Biochemist: The target is a DUF2283 domain-containing protein from bacteria, and the binder is a nanobody. Residues are numbered sequentially along each chain as shown.
Target sequence: MVYALWDTRTTNLVAAYDTEKEALELVLHGIERNGPRDTDTLVLEVEDEDGELVFTVQGQALAELARKRLRETRIAG
Starting nanobody: QVQLQESGGGLVQAGGSLRLSCAASGSFFNLIKITWYRQAPGKQREWVATMYNEYIIKYASSVEGRFTLSRDNAKNTVYLQMNSLKPEDTAVYYCNLTTFRGDYWGQGTQVTVSS
Everything discussed here, structures and outcomes alike, is computed by a structure prediction model and has not been tested at the bench. The first step changes isoleucine 56 to phenylalanine. In the binder's second loop, Ile56 packs against Val2, Ala16 and Tyr17 of the target. Does the phenylalanine variant outperform the starting design at binding?

Structural biologist: No, the two are predicted to perform alike, so the starting design stays the running best. Phe56 keeps all three contacts and adds Asp18, while the binder's Lys58 loses its salt bridge to the target's Glu49. Perhaps gain and loss offset each other; both side chains are hydrophobic and suit this patch.

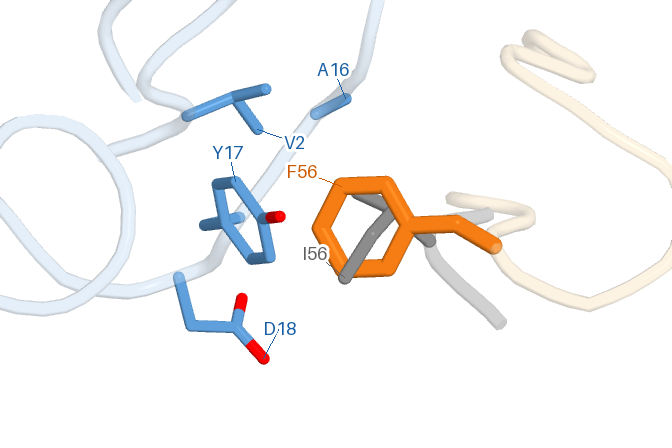
Isoleucine 56 to phenylalanine, with the old side chain in gray, the new one in orange and target residues Val2, Ala16, Tyr17 and Asp18 in blue. In every panel, a dashed line is a polar contact in that particular model; some don't hold up in repeat predictions, and the text doesn't count them.

Biochemist: Next, threonine 98 to isoleucine, in the third loop. Thr98 only grazes the target's Trp6. Would this variant be a stronger or a weaker candidate for binding the target?

Structural biologist: Weaker, by prediction, and it is set aside. The model places Ile98 without confidence, so there are no contacts to read. Thr98 touches so little that its contacts don't explain the loss either.

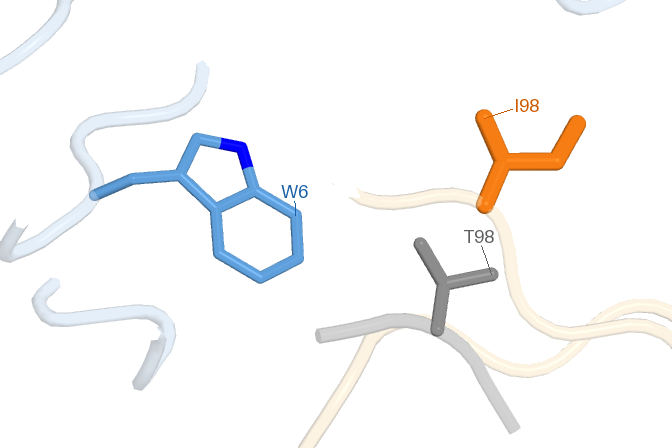
Threonine 98 to isoleucine, beside target residue Trp6.

Biochemist: Then arginine 101 to tyrosine, also in the third loop, where Arg101 rests on the target's Thr11. After that change, how well does this binder bind?

Structural biologist: Probably about as well as before, so Arg101 stays. Tyr101 reaches Thr8 as well as Thr11, but the extra contact brings no predicted gain. The position seems tolerant, perhaps because it sits against small threonines and not a charged partner.

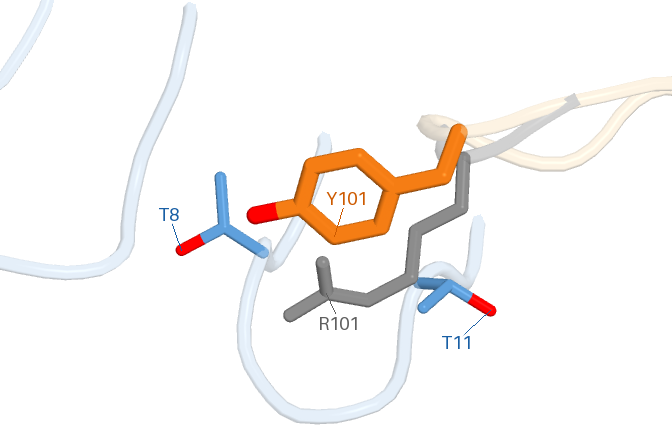
Arginine 101 to tyrosine, near target residues Thr8 and Thr11.

Biochemist: The next step makes three changes: phenylalanine 29 to tyrosine, lysine 58 to aspartate and arginine 101 to lysine. Phe29 brushes the target's Asn12, and Arg101 touches Thr11. Lys58 packs on Val2 and Glu49 and forms salt bridges with Asp18 and Glu49. Does the triple variant outperform the running best?

Structural biologist: No, it is predicted to underperform, and none of the three is kept. No new contacts can be read with confidence. Aspartate 58 is a plausible culprit, since it puts a negative charge near two acidic target residues, but the step cannot separate it from its companions.

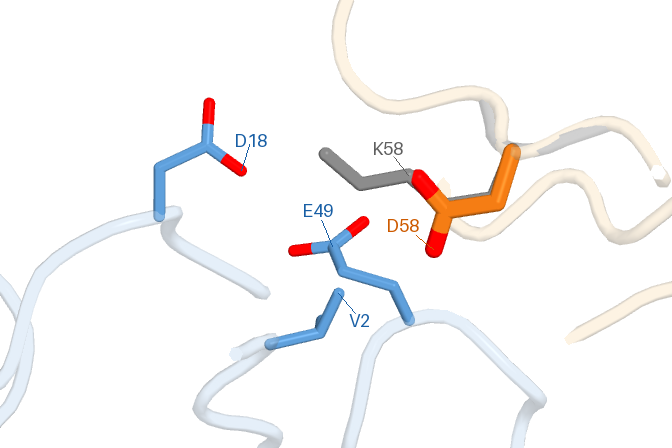
Lysine 58 to aspartate, laid onto the earlier design's pose, with target residues Val2, Asp18 and Glu49.

Biochemist: Now asparagine 30 to aspartate together with tyrosine 52 to glycine. Asn30 has no steady contact. Tyr52, in the second loop, packs on the target's Val2, Ala16 and Glu47 and hydrogen-bonds to Glu47. Stronger or weaker as a candidate?

Structural biologist: Weaker, the model suggests, and both changes are dropped. Neither new residue is confidently placed. Glycine has no side chain to replace the tyrosine's packing or its hydrogen bond, which may account for the loss, though aspartate 30 came along too.

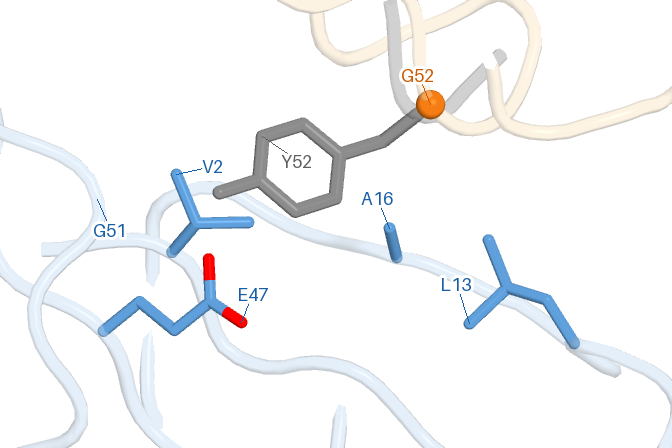
Tyrosine 52 to glycine, laid onto the earlier design's pose, with target residues Val2, Leu13, Ala16, Glu47 and Gly51.

Biochemist: Next comes threonine 99 to tyrosine, alone. Thr99, in the third loop, skims the target's Trp6 and Thr11. How well does the binder bind after this?

Structural biologist: Probably far better than before, and Tyr99 joins the running best. It packs firmly on Thr11. Elsewhere, the binder's Leu31 gains packing on Asn12 and a backbone-to-backbone hydrogen bond with Leu13, while Arg101 loses its hold on Thr11. The larger aromatic side chain likely offers more surface than threonine.

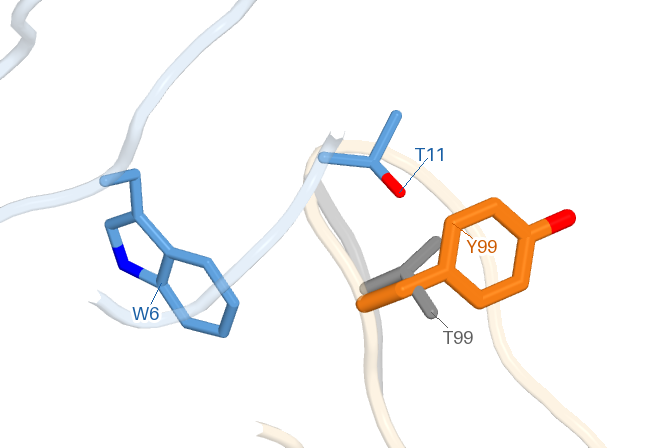
Threonine 99 to tyrosine, with target residues Trp6 and Thr11.

Biochemist: With Tyr99 in place, the next step changes leucine 31 to asparagine and phenylalanine 100 to tyrosine. Leu31 has the contacts just described. Phe100 packs on the target's Trp6, Thr8, Thr11 and Val43, and its backbone hydrogen-bonds to the backbone of Thr11. Does the double variant outperform the running best?

Structural biologist: Yes, it is predicted to be better, and both changes are carried forward. Asn31 keeps the contacts of Leu31. Tyr100 keeps those of Phe100 and also packs on Glu45. A polar hydroxyl on an aromatic ring may suit this mixed surface, but the gain cannot be assigned to either change.

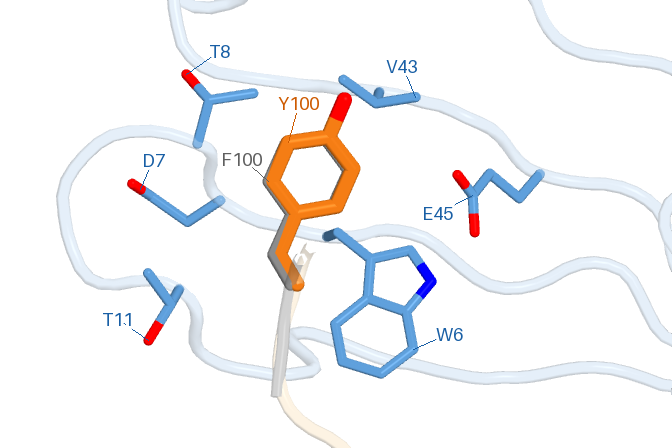
Phenylalanine 100 to tyrosine, with target residues Trp6, Asp7, Thr8, Thr11, Val43 and Glu45.

Biochemist: Now isoleucine 32 to methionine and tyrosine 52 to aspartate. Ile32 grazes the target's Leu13; Tyr52 still packs on Val2, Ala16 and Glu47, with its hydrogen bond to Glu47. Is this a stronger or a weaker candidate?

Structural biologist: Much weaker, according to the prediction, so Ile32 and Tyr52 remain. Neither replacement settles into a reliable position. Aspartate loses the aromatic ring and brings a negative charge towards Glu47, a likely problem, though methionine 32 is not tested separately.

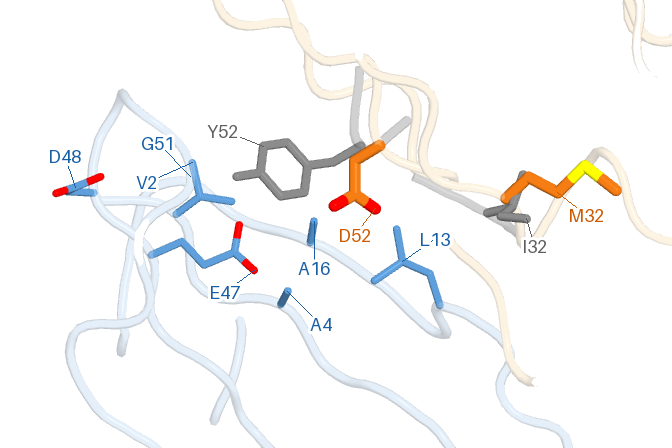
Tyrosine 52 to aspartate and isoleucine 32 to methionine, laid onto the earlier design's pose, with target residues Val2, Ala4, Leu13, Ala16, Glu47, Asp48 and Gly51.

Biochemist: Three changes follow: asparagine 30 to aspartate, isoleucine 56 to histidine and lysine 58 to arginine. Asn30 touches nothing steadily, Ile56 packs on Val2, Ala16 and Tyr17, and Lys58 has its packing on Val2 and Glu49 plus salt bridges to Asp18 and Glu49. How well does the binder bind with all three?

Structural biologist: Probably far less well than before, and the running best is unchanged. His56 hydrogen-bonds to Asp18 and the backbone of Ala16, but no longer packs on Val2. Arg58 keeps both salt bridges, and Asp30 still makes no steady contact. Losing the hydrophobic contact at 56 may matter, but three changes are mixed here.

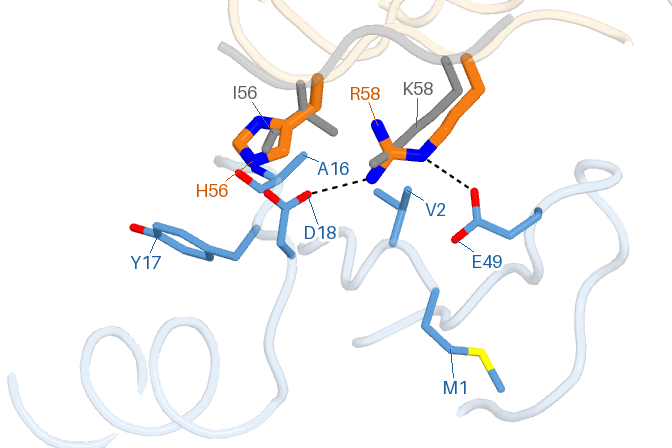
Isoleucine 56 to histidine and lysine 58 to arginine, with target residues Met1, Val2, Ala16, Tyr17, Asp18 and Glu49.

Biochemist: Then take isoleucine 56 to histidine by itself, with Ile56 still on Val2, Ala16 and Tyr17. Does that single variant outperform the running best?

Structural biologist: No, it is predicted to underperform by a wide margin, and Ile56 stays. His56 again bonds to the backbone of Ala16 and packs on Ala16 and Tyr17, but misses Val2. Here the loss does belong to histidine, probably because a polar ring replaces a hydrophobic side chain.

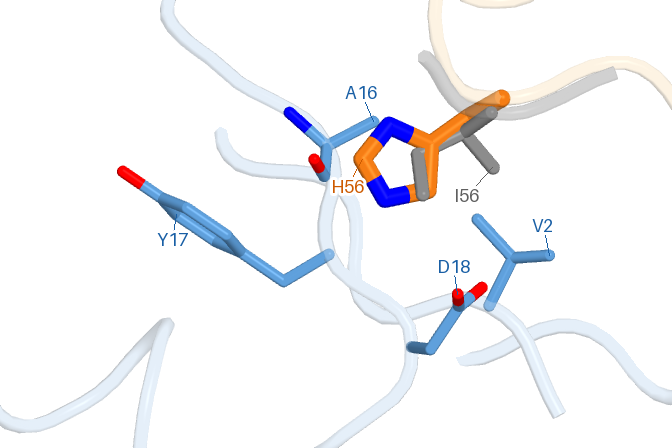
Isoleucine 56 to histidine, with target residues Val2, Ala16, Tyr17 and Asp18.

Biochemist: Next, tyrosine 100 to arginine. Tyr100 packs on the target's Trp6, Thr8, Thr11, Val43 and Glu45, with the backbone hydrogen bond to Thr11. Stronger or weaker?

Structural biologist: Far weaker, by the model's reckoning, and Tyr100 is retained. Arg100 has no dependable placement. A positive charge might have been welcome near Glu45, yet arginine lacks the aromatic ring that packs across this patch, which is the likelier reason for the loss.

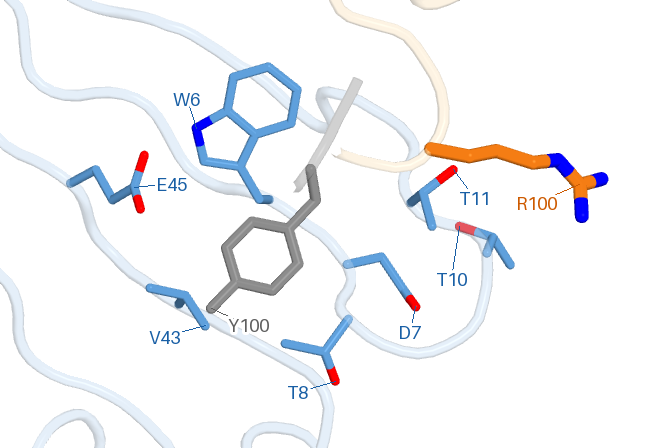
Tyrosine 100 to arginine, laid onto the earlier design's pose, with target residues Trp6, Asp7, Thr8, Thr10, Thr11, Val43 and Glu45.

Biochemist: Now lysine 33 to arginine, asparagine 53 to aspartate and tyrosine 99 to leucine. Lys33, in the first loop, forms a salt bridge with the target's Glu47. The side chain of Asn53 hydrogen-bonds to the backbone of Ala16, and Tyr99 packs on Thr11. After these changes, how well does this binder bind?

Structural biologist: Probably much less well than before, so all three are rejected. The whole pose shifts. Arg33 and Leu99 merely skim Trp6, Asp53 has no steady contact, and Asn31 loses its contacts with Asn12 and Leu13. With so much moving at once, no single change can be blamed.

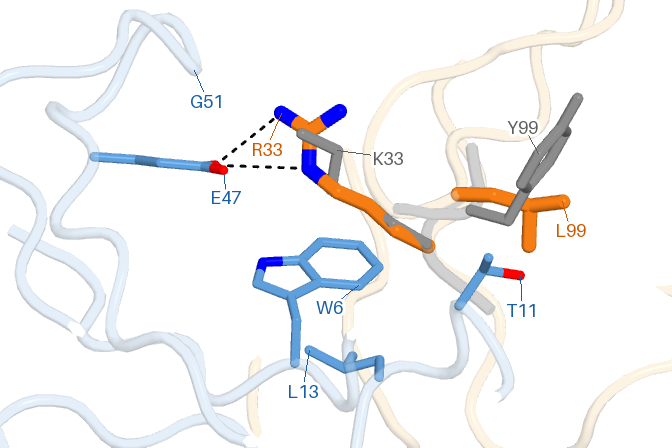
Lysine 33 to arginine and tyrosine 99 to leucine, with target residues Trp6, Thr11, Leu13, Glu47 and Gly51.

Biochemist: The next step combines phenylalanine 29 to asparagine, asparagine 30 to aspartate and lysine 58 to arginine. Residues 29 and 30 have no steady contact at this point; Lys58 has its packing and two salt bridges. Does this variant outperform the running best?

Structural biologist: Yes, it is predicted to do better, and all three changes are carried forward. Arg58 keeps every contact of Lys58 and adds a hydrogen bond to the backbone of Met1. Asn31 moves from Asn12 to Leu13 and Val14, bonding to the backbone of Val14. Arginine's positive charge suits the acidic neighbors, but the share owed to each change is unknown.

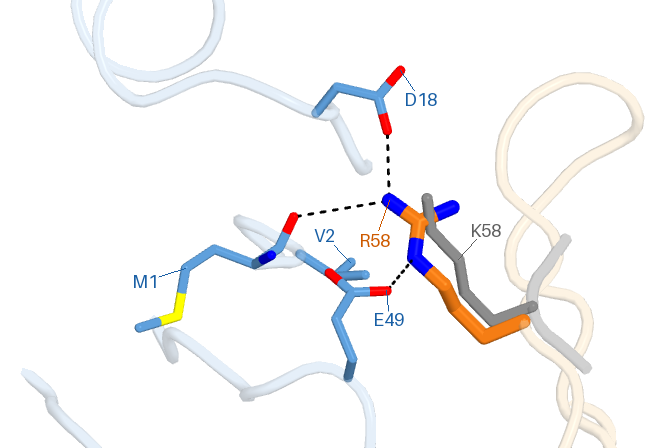
Lysine 58 to arginine, with target residues Met1, Val2, Asp18 and Glu49.

Biochemist: On this new background, isoleucine 56 to histidine comes up again, Ile56 still packing on Val2, Ala16 and Tyr17. Is it a stronger or a weaker candidate now?

Structural biologist: Far weaker again, the prediction says, and Ile56 stays. His56 bonds to the backbones of Ala16 and Asp18, but once more lacks Val2. Arg58 also loses its bond to Met1 and its packing on Glu49. Added polar contacts apparently don't make up for the lost hydrophobic one.

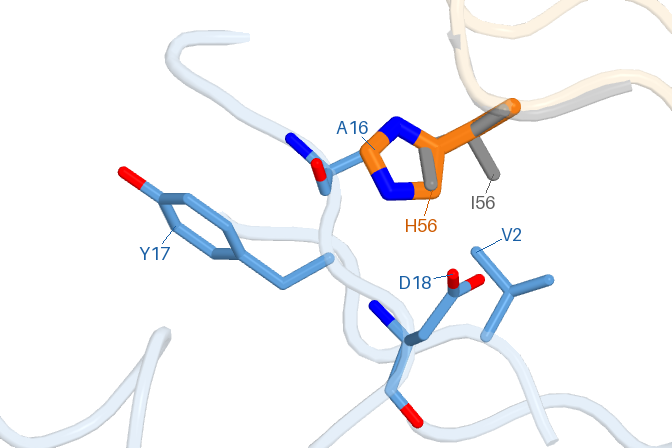
Isoleucine 56 to histidine on the newer background, with target residues Val2, Ala16, Tyr17 and Asp18.

Biochemist: Then lysine 33 to alanine along with isoleucine 56 to histidine. Lys33 packs on Trp6 and pairs with Glu47; Ile56 is as before. How well does the binder bind?

Structural biologist: Probably far less well than before, and neither change is kept. Neither new side chain is placed with confidence. Alanine cannot form the salt bridge to Glu47, but histidine 56 is costly by itself, so alanine's own effect stays hidden.

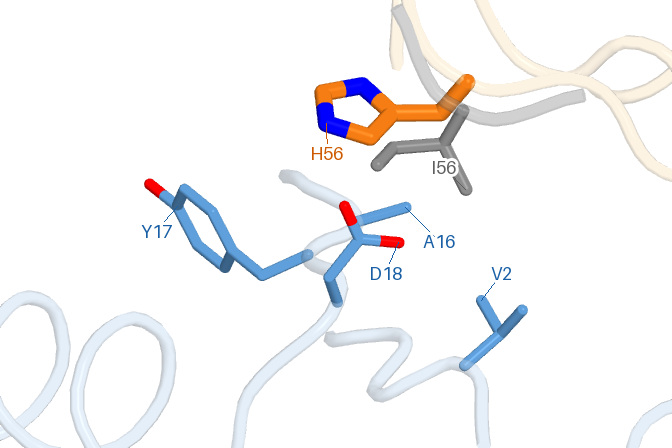
Isoleucine 56 to histidine, laid onto the earlier design's pose, with target residues Val2, Ala16, Tyr17 and Asp18.

Biochemist: Next, isoleucine 56 to histidine with threonine 98 to lysine and tyrosine 99 to glutamine. Ile56 has its usual three contacts, Thr98 grazes Trp6, and Tyr99 packs on Thr11. Does the triple variant outperform the running best?

Structural biologist: No, it is predicted to fall far short, and the running best stands. His56 misses Val2 as before, Lys98 still only grazes Trp6, and Gln99 makes just light contact with Trp6 and Thr11. Histidine probably accounts for much of this; the other two can't be judged.

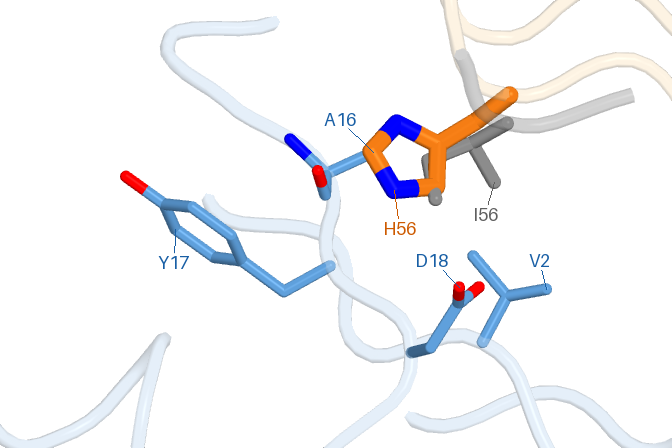
Isoleucine 56 to histidine in the triple variant, with target residues Val2, Ala16, Tyr17 and Asp18.

Biochemist: Now asparagine 31 to aspartate, tyrosine 52 to phenylalanine and arginine 58 to valine. Asn31 packs on Leu13, Val14 and Ala15 and bonds to the backbone of Val14. Tyr52 packs on Val2, Leu13, Ala16 and Glu47, with its hydrogen bond to Glu47. Arg58 has the contacts gained earlier. Stronger or weaker?

Structural biologist: Far weaker, as predicted, and all three are turned down. No replacement has a trustworthy position. Valine cannot form arginine's salt bridges, and phenylalanine lacks the hydroxyl of tyrosine; either could contribute, but the step doesn't separate them.

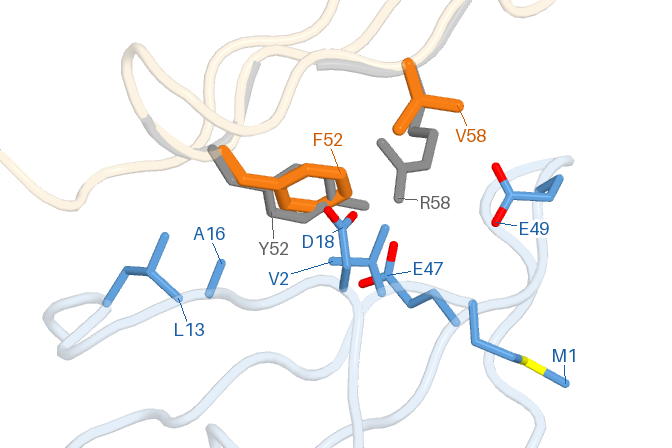
Tyrosine 52 to phenylalanine and arginine 58 to valine, laid onto the earlier design's pose, with target residues Met1, Val2, Leu13, Ala16, Asp18, Glu47 and Glu49.

Biochemist: Next, asparagine 31 to tyrosine, tyrosine 99 to arginine and tyrosine 100 to phenylalanine. Asn31 and Tyr99 have the contacts already given; Tyr100 packs on Trp6, Thr8, Thr11 and Val43 and keeps its backbone bond to Thr11. After this, how well does the binder bind?

Structural biologist: Probably less well than before, so the running best holds. Tyr31 shifts to Asn12 and Leu13. Arg99 gains hydrogen bonds to Thr11, Asn12 and the backbone of Thr10, while Phe100 matches the contacts of Tyr100. Arg58 loses its bond to Met1. The contacts don't clearly explain the drop.

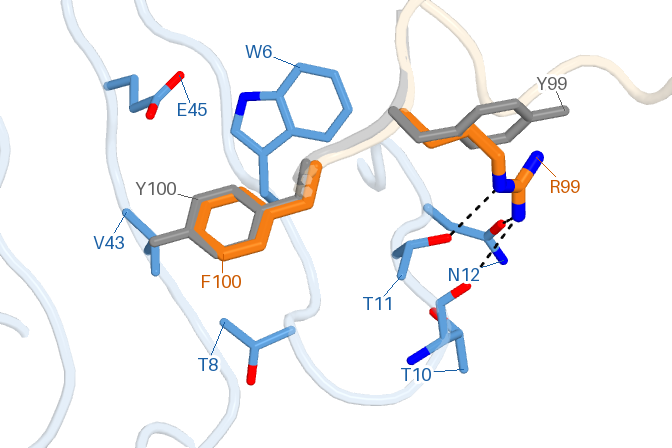
Tyrosine 100 to phenylalanine and tyrosine 99 to arginine, with target residues Trp6, Thr8, Thr10, Thr11, Asn12, Val43 and Glu45.

Biochemist: Which design is the overall best, and what does it carry?

Structural biologist: It is the one from the step that brought in arginine 58. Relative to the start it has Asn29, Asp30, Asn31, Arg58, Tyr99 and Tyr100, and it is predicted to bind far better.
Final nanobody: QVQLQESGGGLVQAGGSLRLSCAASGSFNDNIKITWYRQAPGKQREWVATMYNEYIIRYASSVEGRFTLSRDNAKNTVYLQMNSLKPEDTAVYYCNLTYYRGDYWGQGTQVTVSS

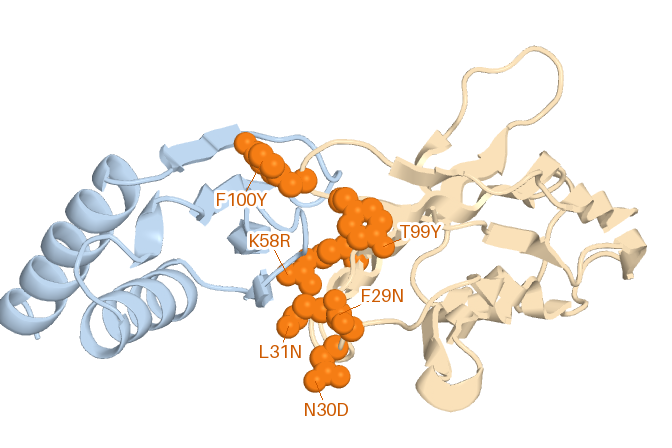
The whole final complex, with the target in pale blue, the binder in pale orange and the side chains that differ from the start as orange spheres.

Biochemist: So what does this target want from a binder?

Structural biologist: The predictions favor a hydrophobic side chain at 56, against Val2, Ala16 and Tyr17. Isoleucine and phenylalanine look equivalent there in the starting design, while histidine is the clearest thing to avoid, failing alone on two backgrounds. They also favor an aromatic residue at 100, over Trp6, Thr8, Thr11 and Val43: arginine alone fails badly, while tyrosine's edge over phenylalanine is never isolated. Tyrosine at 99 is a large gain over threonine by itself.

Biochemist: And the charged and polar positions?

Structural biologist: The target's acidic residues, Asp18, Glu47 and Glu49, seem to want positive partners: Lys33 facing Glu47, and lysine or arginine at 58 facing the other two. Tyr52 appears worth keeping for its packing and its bond to Glu47, as does Asn53 for its bond to the backbone of Ala16. Asparagine suits 31 in the best design. Support for these five is softer, because their replacements were only tried in combination. Acidic side chains at 52 and 58 look like poor choices for the same acidic surface. Threonine is the safer choice at 98, where isoleucine alone does worse, and 101 tolerates tyrosine as well as arginine.